The target was tumor necrosis factor ligand superfamily member 13.

Target sequence: GSKKHSVLHLVPVNITSKADSDVTEVMWQPVLRRGRGLEAQGDIVRVWDTGIYLLYSQVLFHDVTFTMGQVVSREGQGRRETLFRCIRSMPSDPDRAYNSCYSAGVFHLHQGDIITVKIPRANAKLSLSPHGTFLGFVKL

Starting binder sequence: MTKKEFLDKLDEELEEFANSAVEIEPGNEELKEDALQMLKQMRNAFAKVLEDDEDDDDEDDDEEDIEFLLEFFKFRAKHMKESFGGDPFQ

The two are predicted to dock like this:
């Protein structure tokens, strides 16, 4: 039978900024995938199966900016909507300016939706370690 | 395994993670707390799905899905513990 609980766990390959953009994005690669209902395509994830999903995102920042974070959005049916965002103050110790930003939620996603993770700063410094920065989906 | 056995195993894994004596690099203390929160959220999402699973699924498919979800949960717990030891920036 069909697999009821599709999974996609993504880790970074690289970071990108689009020309003239104040946004940093992450190029994803799958390290664990079950089912065909989710597909990573560079810096986006396409939803092929309508359903309820647990989404989770973490970004580990190494940056001197006071406040860092990411916005996870869906785009579909002619509109764009923020699913959740995460904001962190950076540590007061300038020699070790690391902090992680984790957020998660449960959302109804529709076939054709595009999911993005954007850091609203150009050229943000973040960890490409798969243990510090990741994006994941579990269809419930 | 049964759905009750599955949830018991998730709770055991969660307790083991929470009580872990894994060395934490200075500055990474928030990573463990964030990881624990993620595992708790995942555990609760799985519990809700099993509570609401009244569909006519094949018994073999249910067992295979449940075993996969357990292995996925263990995968996430193991890999998050590994993040406490350092930051392999370029």
């Amino acid at each position: 039978g069909s697999k009821k609980h599709s999974v996609l766990h993504l880790v970074p390959v690289n970071i990108t900024s689009k020309a003239d953009s104040d946004v940093t994005e992450v190029m994803w690669q799958p390290v664990l995938r079950r089912g065909r209902g989710l597909e990573a395509q560079g810096d986006i994830v396409r939803v092929w199966d309508t359903g309820i999903y647990l989404l989770y995102s973490q970004v580990l920042f190494h940056d001197v900016t006071f406040t860092m974070g990411q916005v996870v959005s869906r785009e579909g049916q002619g509109r764009r909507e923020t699913l959740f965002r995460c904001i962190r103050s950076m540590p007061s110790d300038p020699d070790r300016a690391y902090n992680s930003c984790y957020s998660a939620g449960v959302f109804h996603l529709h076939q054709g939706d595009i999911i993005t993770v954007k850091i609203p700063r150009a050229n943000a410094k973040l960890s490409l370690s798969p243990h510090g920065t990741f994006l994941g989906f579990v269809k419930l | 395994m049964t759905k009750k056995e599955f949830l018991d195993k998730l709770d055991e894994e969660l307790e083991e993670f929470a009580n872990s004596a894994v060395e934490i690099e200075p500055g990474n203390e928030e990573l463990k707390e964030d990881a624990l929160q993620m595992l708790k959220q995942m555990r609760n999402a799985f519990a809700k799905v099993l509570e609401d699973d009244e569909d006519d699924d094949d018994e073999d498919d249910d067992e295979e899905d449940i075993e996969f979800l357990l292995e996925f949960f263990k995968f996430r717990a193991k890999h998050m513990k590994e993040s406490f030891g350092g930051d392999p920036f370029q």

All structures and effects described here were computed by comparing predicted complexes, not measured.

## Step 1: M42L, F68D, R76Y

In the starting template, binder M42 on helix 2 lay against target L54 and Y56. On helix 3, F68 covered target V7 and R34, and R76 hydrogen-bonded to target H9. With M42L, F68D and R76Y, the modelled interaction got weaker. L42 kept only L54, Y76 reached Y56, and D68 formed a salt bridge with target K3. Salt bridges to target R34 and R88 were lost, so the new charge pair probably could not repay what was given up.

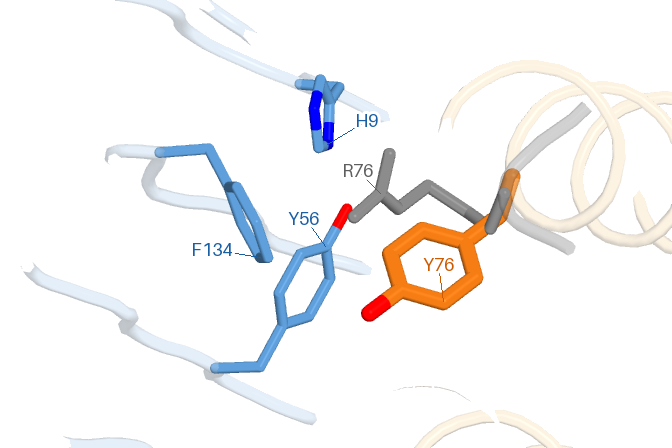
R76Y beside target H9, Y56 and F134, with the old side chain gray, the new one orange and target residues blue. Here and below, any dashes link polar atoms that lie close in one sampled model; only those that persist from model to model count as bonds in the text.

## Step 2: E30Q, L69F, S83A

Binder E30, on helix 2, grazed target N99, while L69 and S83 on helix 3 touched target H5 and H131. E30Q, L69F and S83A were predicted to be tolerated, without displacing the template. Q30 settled against N99 and A83 kept H131, but F69 left H5. Small gains and losses may have cancelled.

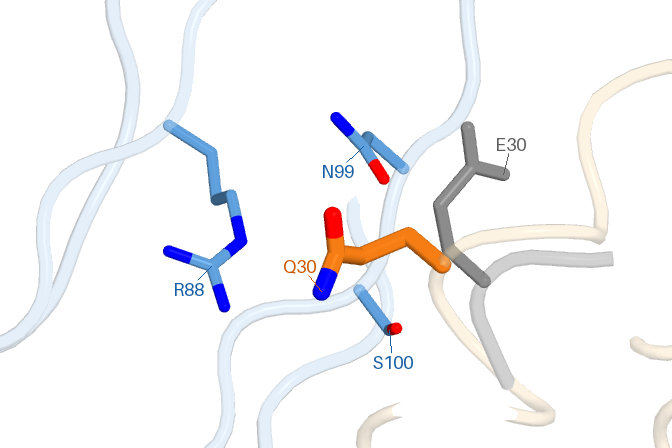
E30Q with target R88, N99 and S100.

## Step 3: L69V, S83T

L69V and S83T altered the same binder contacts with target H5 and H131. The pair was predicted to be severely damaging, leaving no reliable pose to interpret. Both new residues branch at the beta carbon, which helices accommodate poorly, so helix 3 may have suffered.

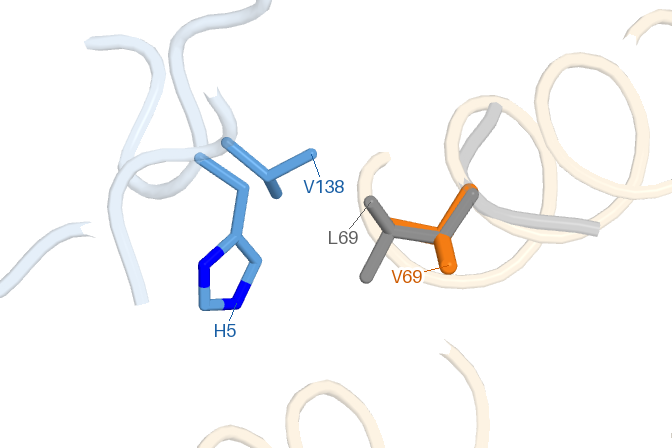
L69V laid onto the template's pose, with target H5 and V138.

## Step 4: F68L, F75Y

F68L replaced the binder ring lying on target V7 and R34, and F75Y added a hydroxyl to the ring on target H9 and L32. The modelled interaction became far weaker, and the binder could not be placed with confidence. Lost aromatic surface or a poorly accommodated hydroxyl could have been responsible.

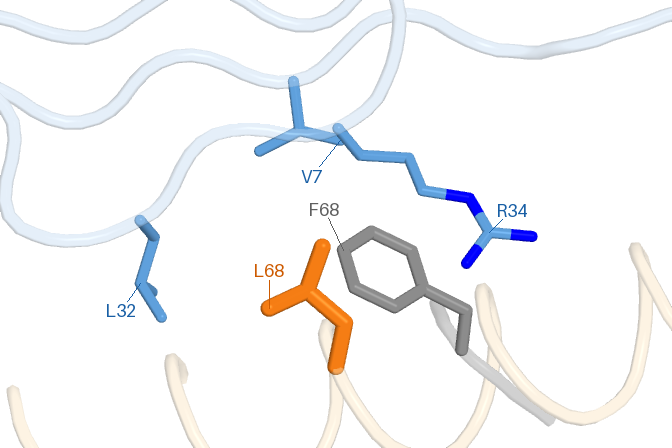
F68L with target V7, L32 and R34.

## Step 5: D34L, D61T

Binder D34, on helix 2, paired with target R88, hydrogen-bonded to S100 and touched Y102. Loop residue D61 bonded to the backbone of target G1. D34L with D61T weakened the predicted interaction. Neither replacement held a steady contact, suggesting that at least one carboxylate mattered; leucine cannot reproduce such polar bonds.

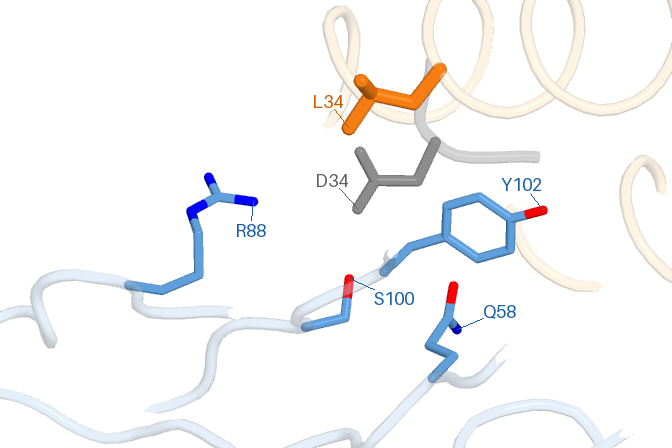
D34L with target Q58, R88, S100 and Y102.

## Step 6: L31M, M38G, L69F

L31M changed a helix 2 residue that skimmed target Q58, L60 and S100, M38G removed a side chain spanning target Y56, Y102 and F134, and L69F enlarged the contact at target H5. The modelled interaction was essentially unchanged, and the template stayed. G38 barely reached Y102, but M31 rested on S100, F69 kept H5, and binder P26 met target R96. The added packing may have offset the missing methionine.

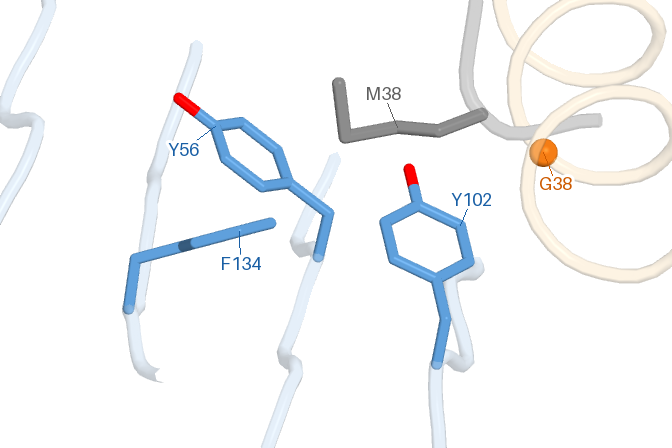
M38G with target Y56, Y102 and F134.

## Step 7: D61S, R76H

D61S and R76H replaced the binder's hydrogen-bonding partners for target G1 and H9. The combination was predicted to be damaging. S61 merely touched G1, while H76 moved to target Y56 and Y102, bonding to the latter. Binder D34 lost target S100 and Y102, and M38 lost Y56, so the new contacts apparently came at the expense of helix 2.

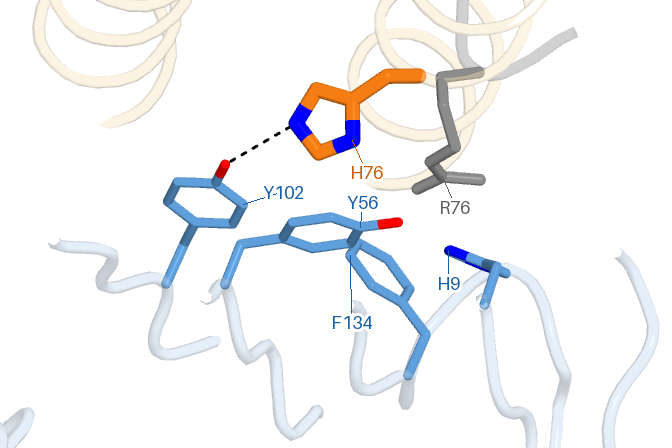
R76H with target H9, Y56, Y102 and F134.

## Step 8: M38L, F75M

Binder M38 lay among target Y56, Y102 and F134, and F75 on target H9 and L32. After M38L and F75M, the modelled interaction weakened and the pose shifted. L38 touched Y102 and A104, whereas M75 found no steady partner. Hydrophobic character alone was seemingly insufficient without the right shape.

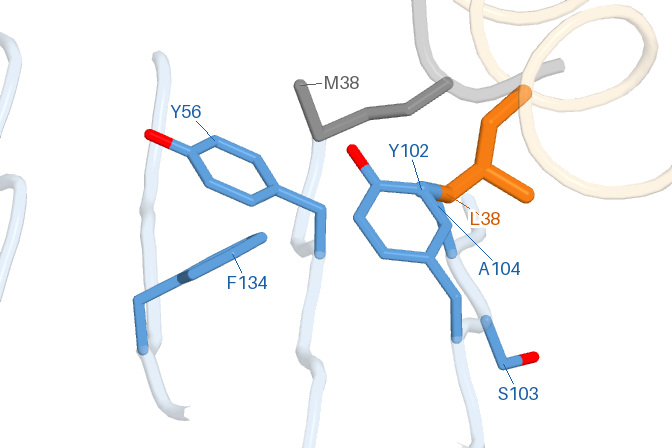
M38L with target Y56, Y102, A104 and F134.

## Step 9: F46W, F89E

F46W enlarged the helix 2 ring on target V138, and F89E charged a loop residue nestled among target H62, Y98, L126 and S127. The predicted damage was large, and no dependable pose emerged. Crowding by tryptophan and a charge in a partly nonpolar patch were both plausible causes.

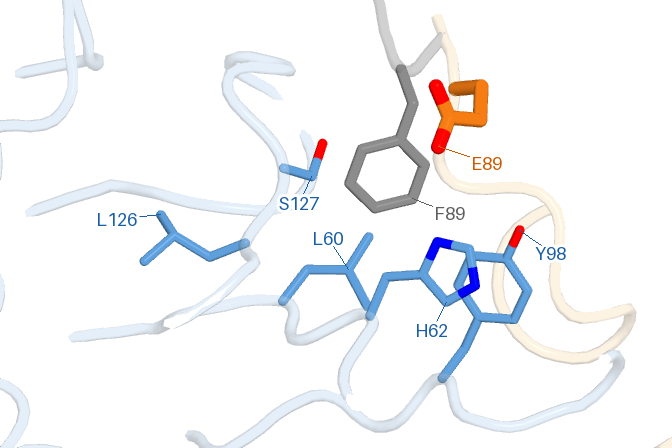
F89E with target H62, Y98, L126 and S127.

## Step 10: M42E, A45V

On helix 2, M42 contacted target L54 and Y56, and A45 contacted target L140. M42E and A45V were tolerated in the prediction but not carried forward. V45 stayed on L140, while E42 only brushed L54 and Y102. Either valine compensated or the methionine's packing was dispensable.

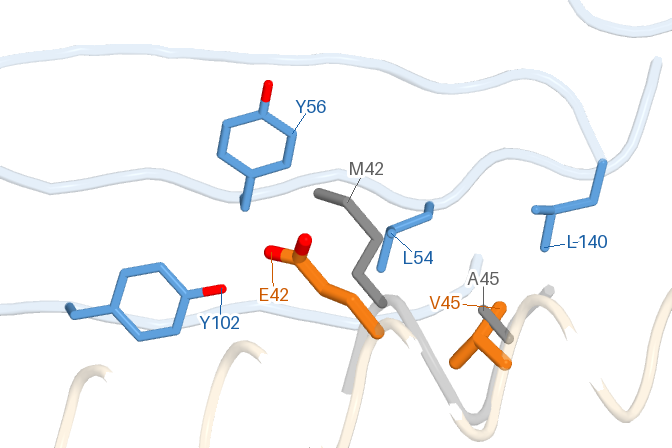
M42E and A45V with target L54, Y56, Y102 and L140.

## Step 11: E51K, R76L

E51K reversed a helix 2 charge with no steady target contact, and R76L removed the arginine bonded to target H9. The modelled interaction got stronger, and this design became the template. K51 remained unengaged, L76 lay on target Y56, and binder H79 took over bonding to H9. Tyrosine and histidine at position 76 had also reached Y56, so that contact alone was no explanation. Leucine may have fitted more easily, although the accompanying mutations differed.

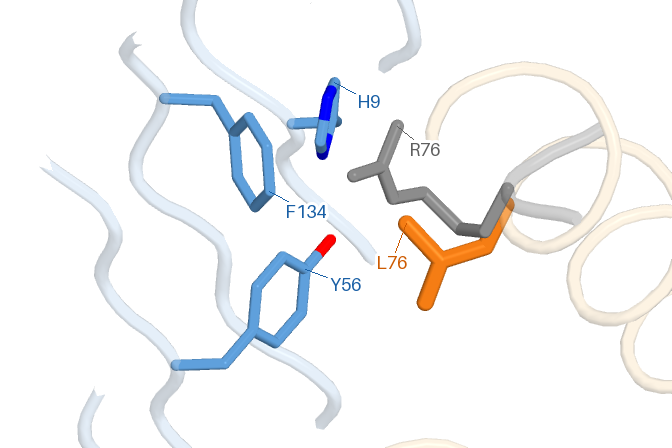
R76L with target H9, Y56 and F134.

## Step 12: D34E, F46M

In the new template, binder D34 touched target Y102, and F46 covered target V138 and L140. D34E and F46M were predicted to be damaging. E34 kept Y102 and made a salt bridge with target R88, but M46 scarcely reached L140. Losing the ring's nonpolar packing probably outweighed the charge pair.

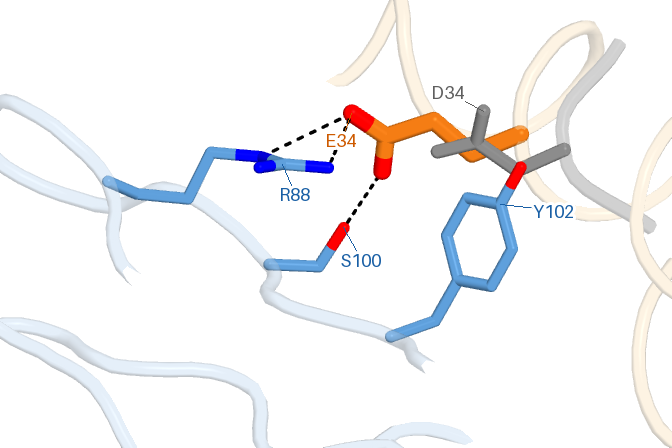
D34E with target R88, S100 and Y102.

## Step 13: F68L, F75G, E82V

Along helix 3, F68 lay on target V7 and R34, F75 on H9 and L32, and E82 hydrogen-bonded to H131. F68L, F75G and E82V made the modelled interaction much weaker, with no trustworthy pose. As in step 4, both phenylalanines had changed, suggesting that at least one anchored the helix. Glycine may also have loosened it.

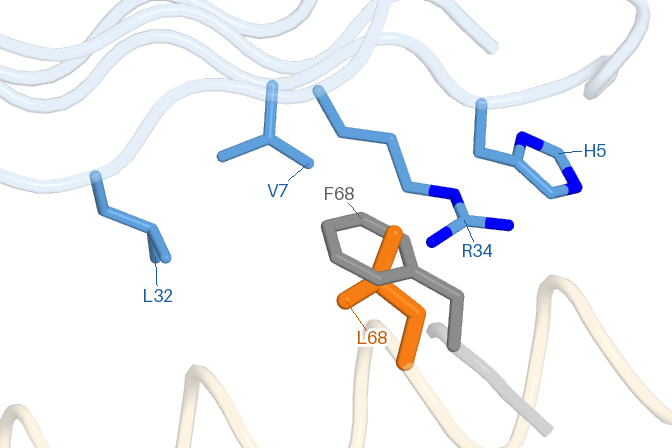
F68L with target H5, V7, L32 and R34.

## Step 14: Q41D, H79M, P88L

Binder Q41 on helix 2 grazed target Y102 and A104. H79 on helix 3 bonded to target H9, P130 and H131 and touched F134, while loop residue P88 rested on target L60. Q41D, H79M and P88L were predicted to be advantageous and entered the template. D41 hydrogen-bonded to Y102, binder D34 regained target S100, and L76 moved from Y56 to H9. Because M79 and L88 made only glancing contacts, the benefit may have come from better seating of helix 2.

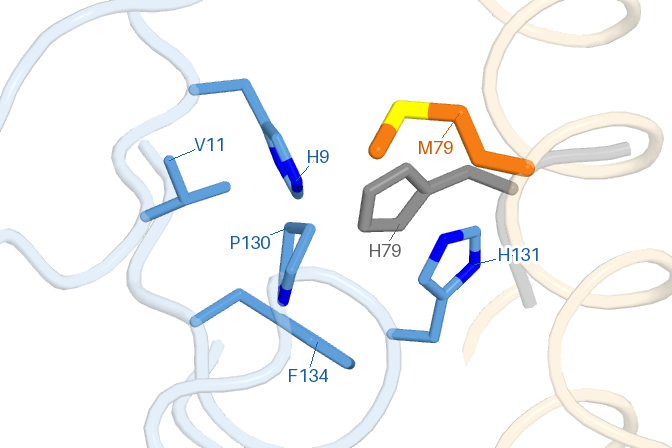
H79M with target H9, P130, H131 and F134.

## Step 15: D34L, M38S, L50S

D34L removed the binder carboxylate beside target S100 and Y102, M38S shortened the side chain on target Y56, Y102 and F134, and L50S changed a helix 2 residue barely reaching target H5. The modelled interaction got weaker. In a shifted pose, L34 touched Y102, S38 bonded to it, and S50 was unengaged, while binder D41 lost its Y102 bond. Since glycine had been tolerated at position 38 and D34L had already featured in a weaker design, losing the aspartate was a plausible cause.

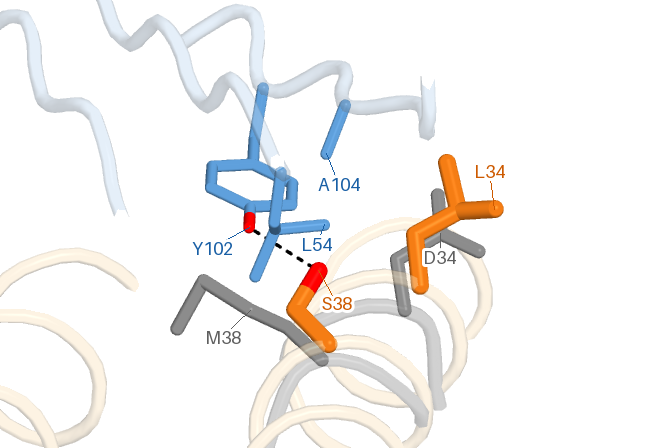
M38S and D34L with target L54, Y102 and A104, the old binder laid onto the new pose.

## Step 16: E30Q, S83A

Binder E30 skimmed target N99 and S100, and S83 touched target H131. E30Q and S83A strengthened the modelled interaction and were kept. Q30 lay against target R88 and N99, A83 retained H131, and binder M79 settled onto target P130. A neutral amide and helix-favoring alanine may have allowed a closer fit. The same mutations had brought no gain in step 2, where L69F accompanied them and the template differed.

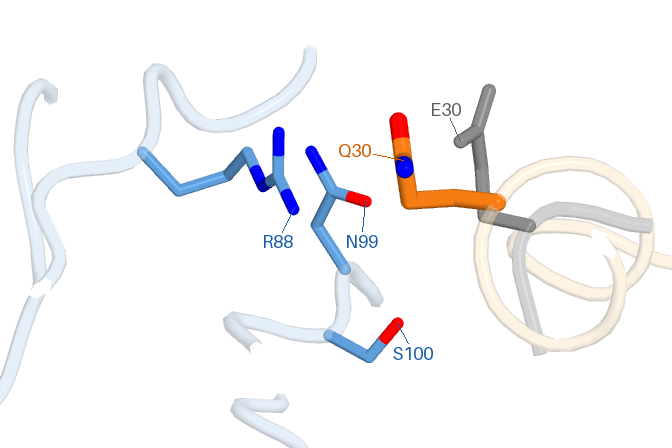
E30Q with target R88, N99 and S100.

## The resulting design

The best design carried E30Q, Q41D, E51K, R76L, H79M, S83A and P88L, and its predicted interaction was far stronger than that of the starting binder.

Final binder sequence: MTKKEFLDKLDEELEEFANSAVEIEPGNEQLKEDALQMLKDMRNAFAKVLKDDEDDDDEDDDEEDIEFLLEFFKFLAKMMKEAFGGDLFQ

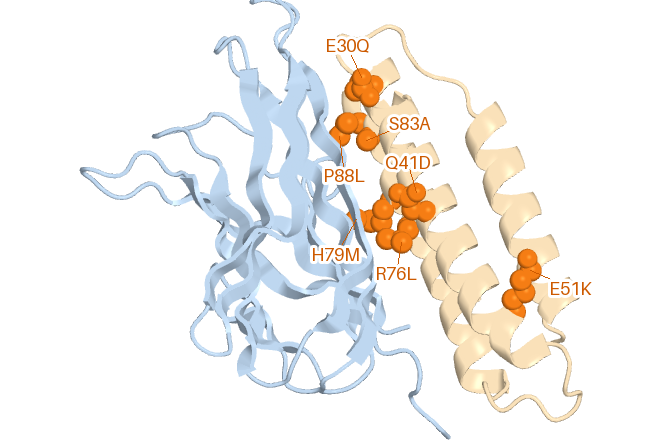
The final complex, with the target pale blue, the binder pale orange and mutated side chains as orange spheres.

## What the target wants

The predictions favor two helices laying nonpolar side chains across the target's strands, though mutations were always combined and individual roles remain inferences. Binder F68, F72 and F75 cover target V7, H9, L32 and R34, while F46 covers V138 and L140. Phenylalanine appears preferred at 46, 68 and 75; F72 was never varied. Binder M38 and M42 pack around target Y56 but seem more forgiving.

Polar contacts flank this surface. The predictions favor aspartate at binder 34, facing target R88 and S100, and at 41, bonding to Y102, with glutamine at 30 beside N99. Binder D53, D61 and D65 complement target K4 and R34. Leucine at binder 76, methionine at 79 and alanine at 83 suit the region around target H9, P130 and H131.

The predictions argue against replacing the interface phenylalanines, removing the carboxylates at 34 and 61, pairing beta-branched residues at 69 and 83, and trading established packing for a new salt bridge.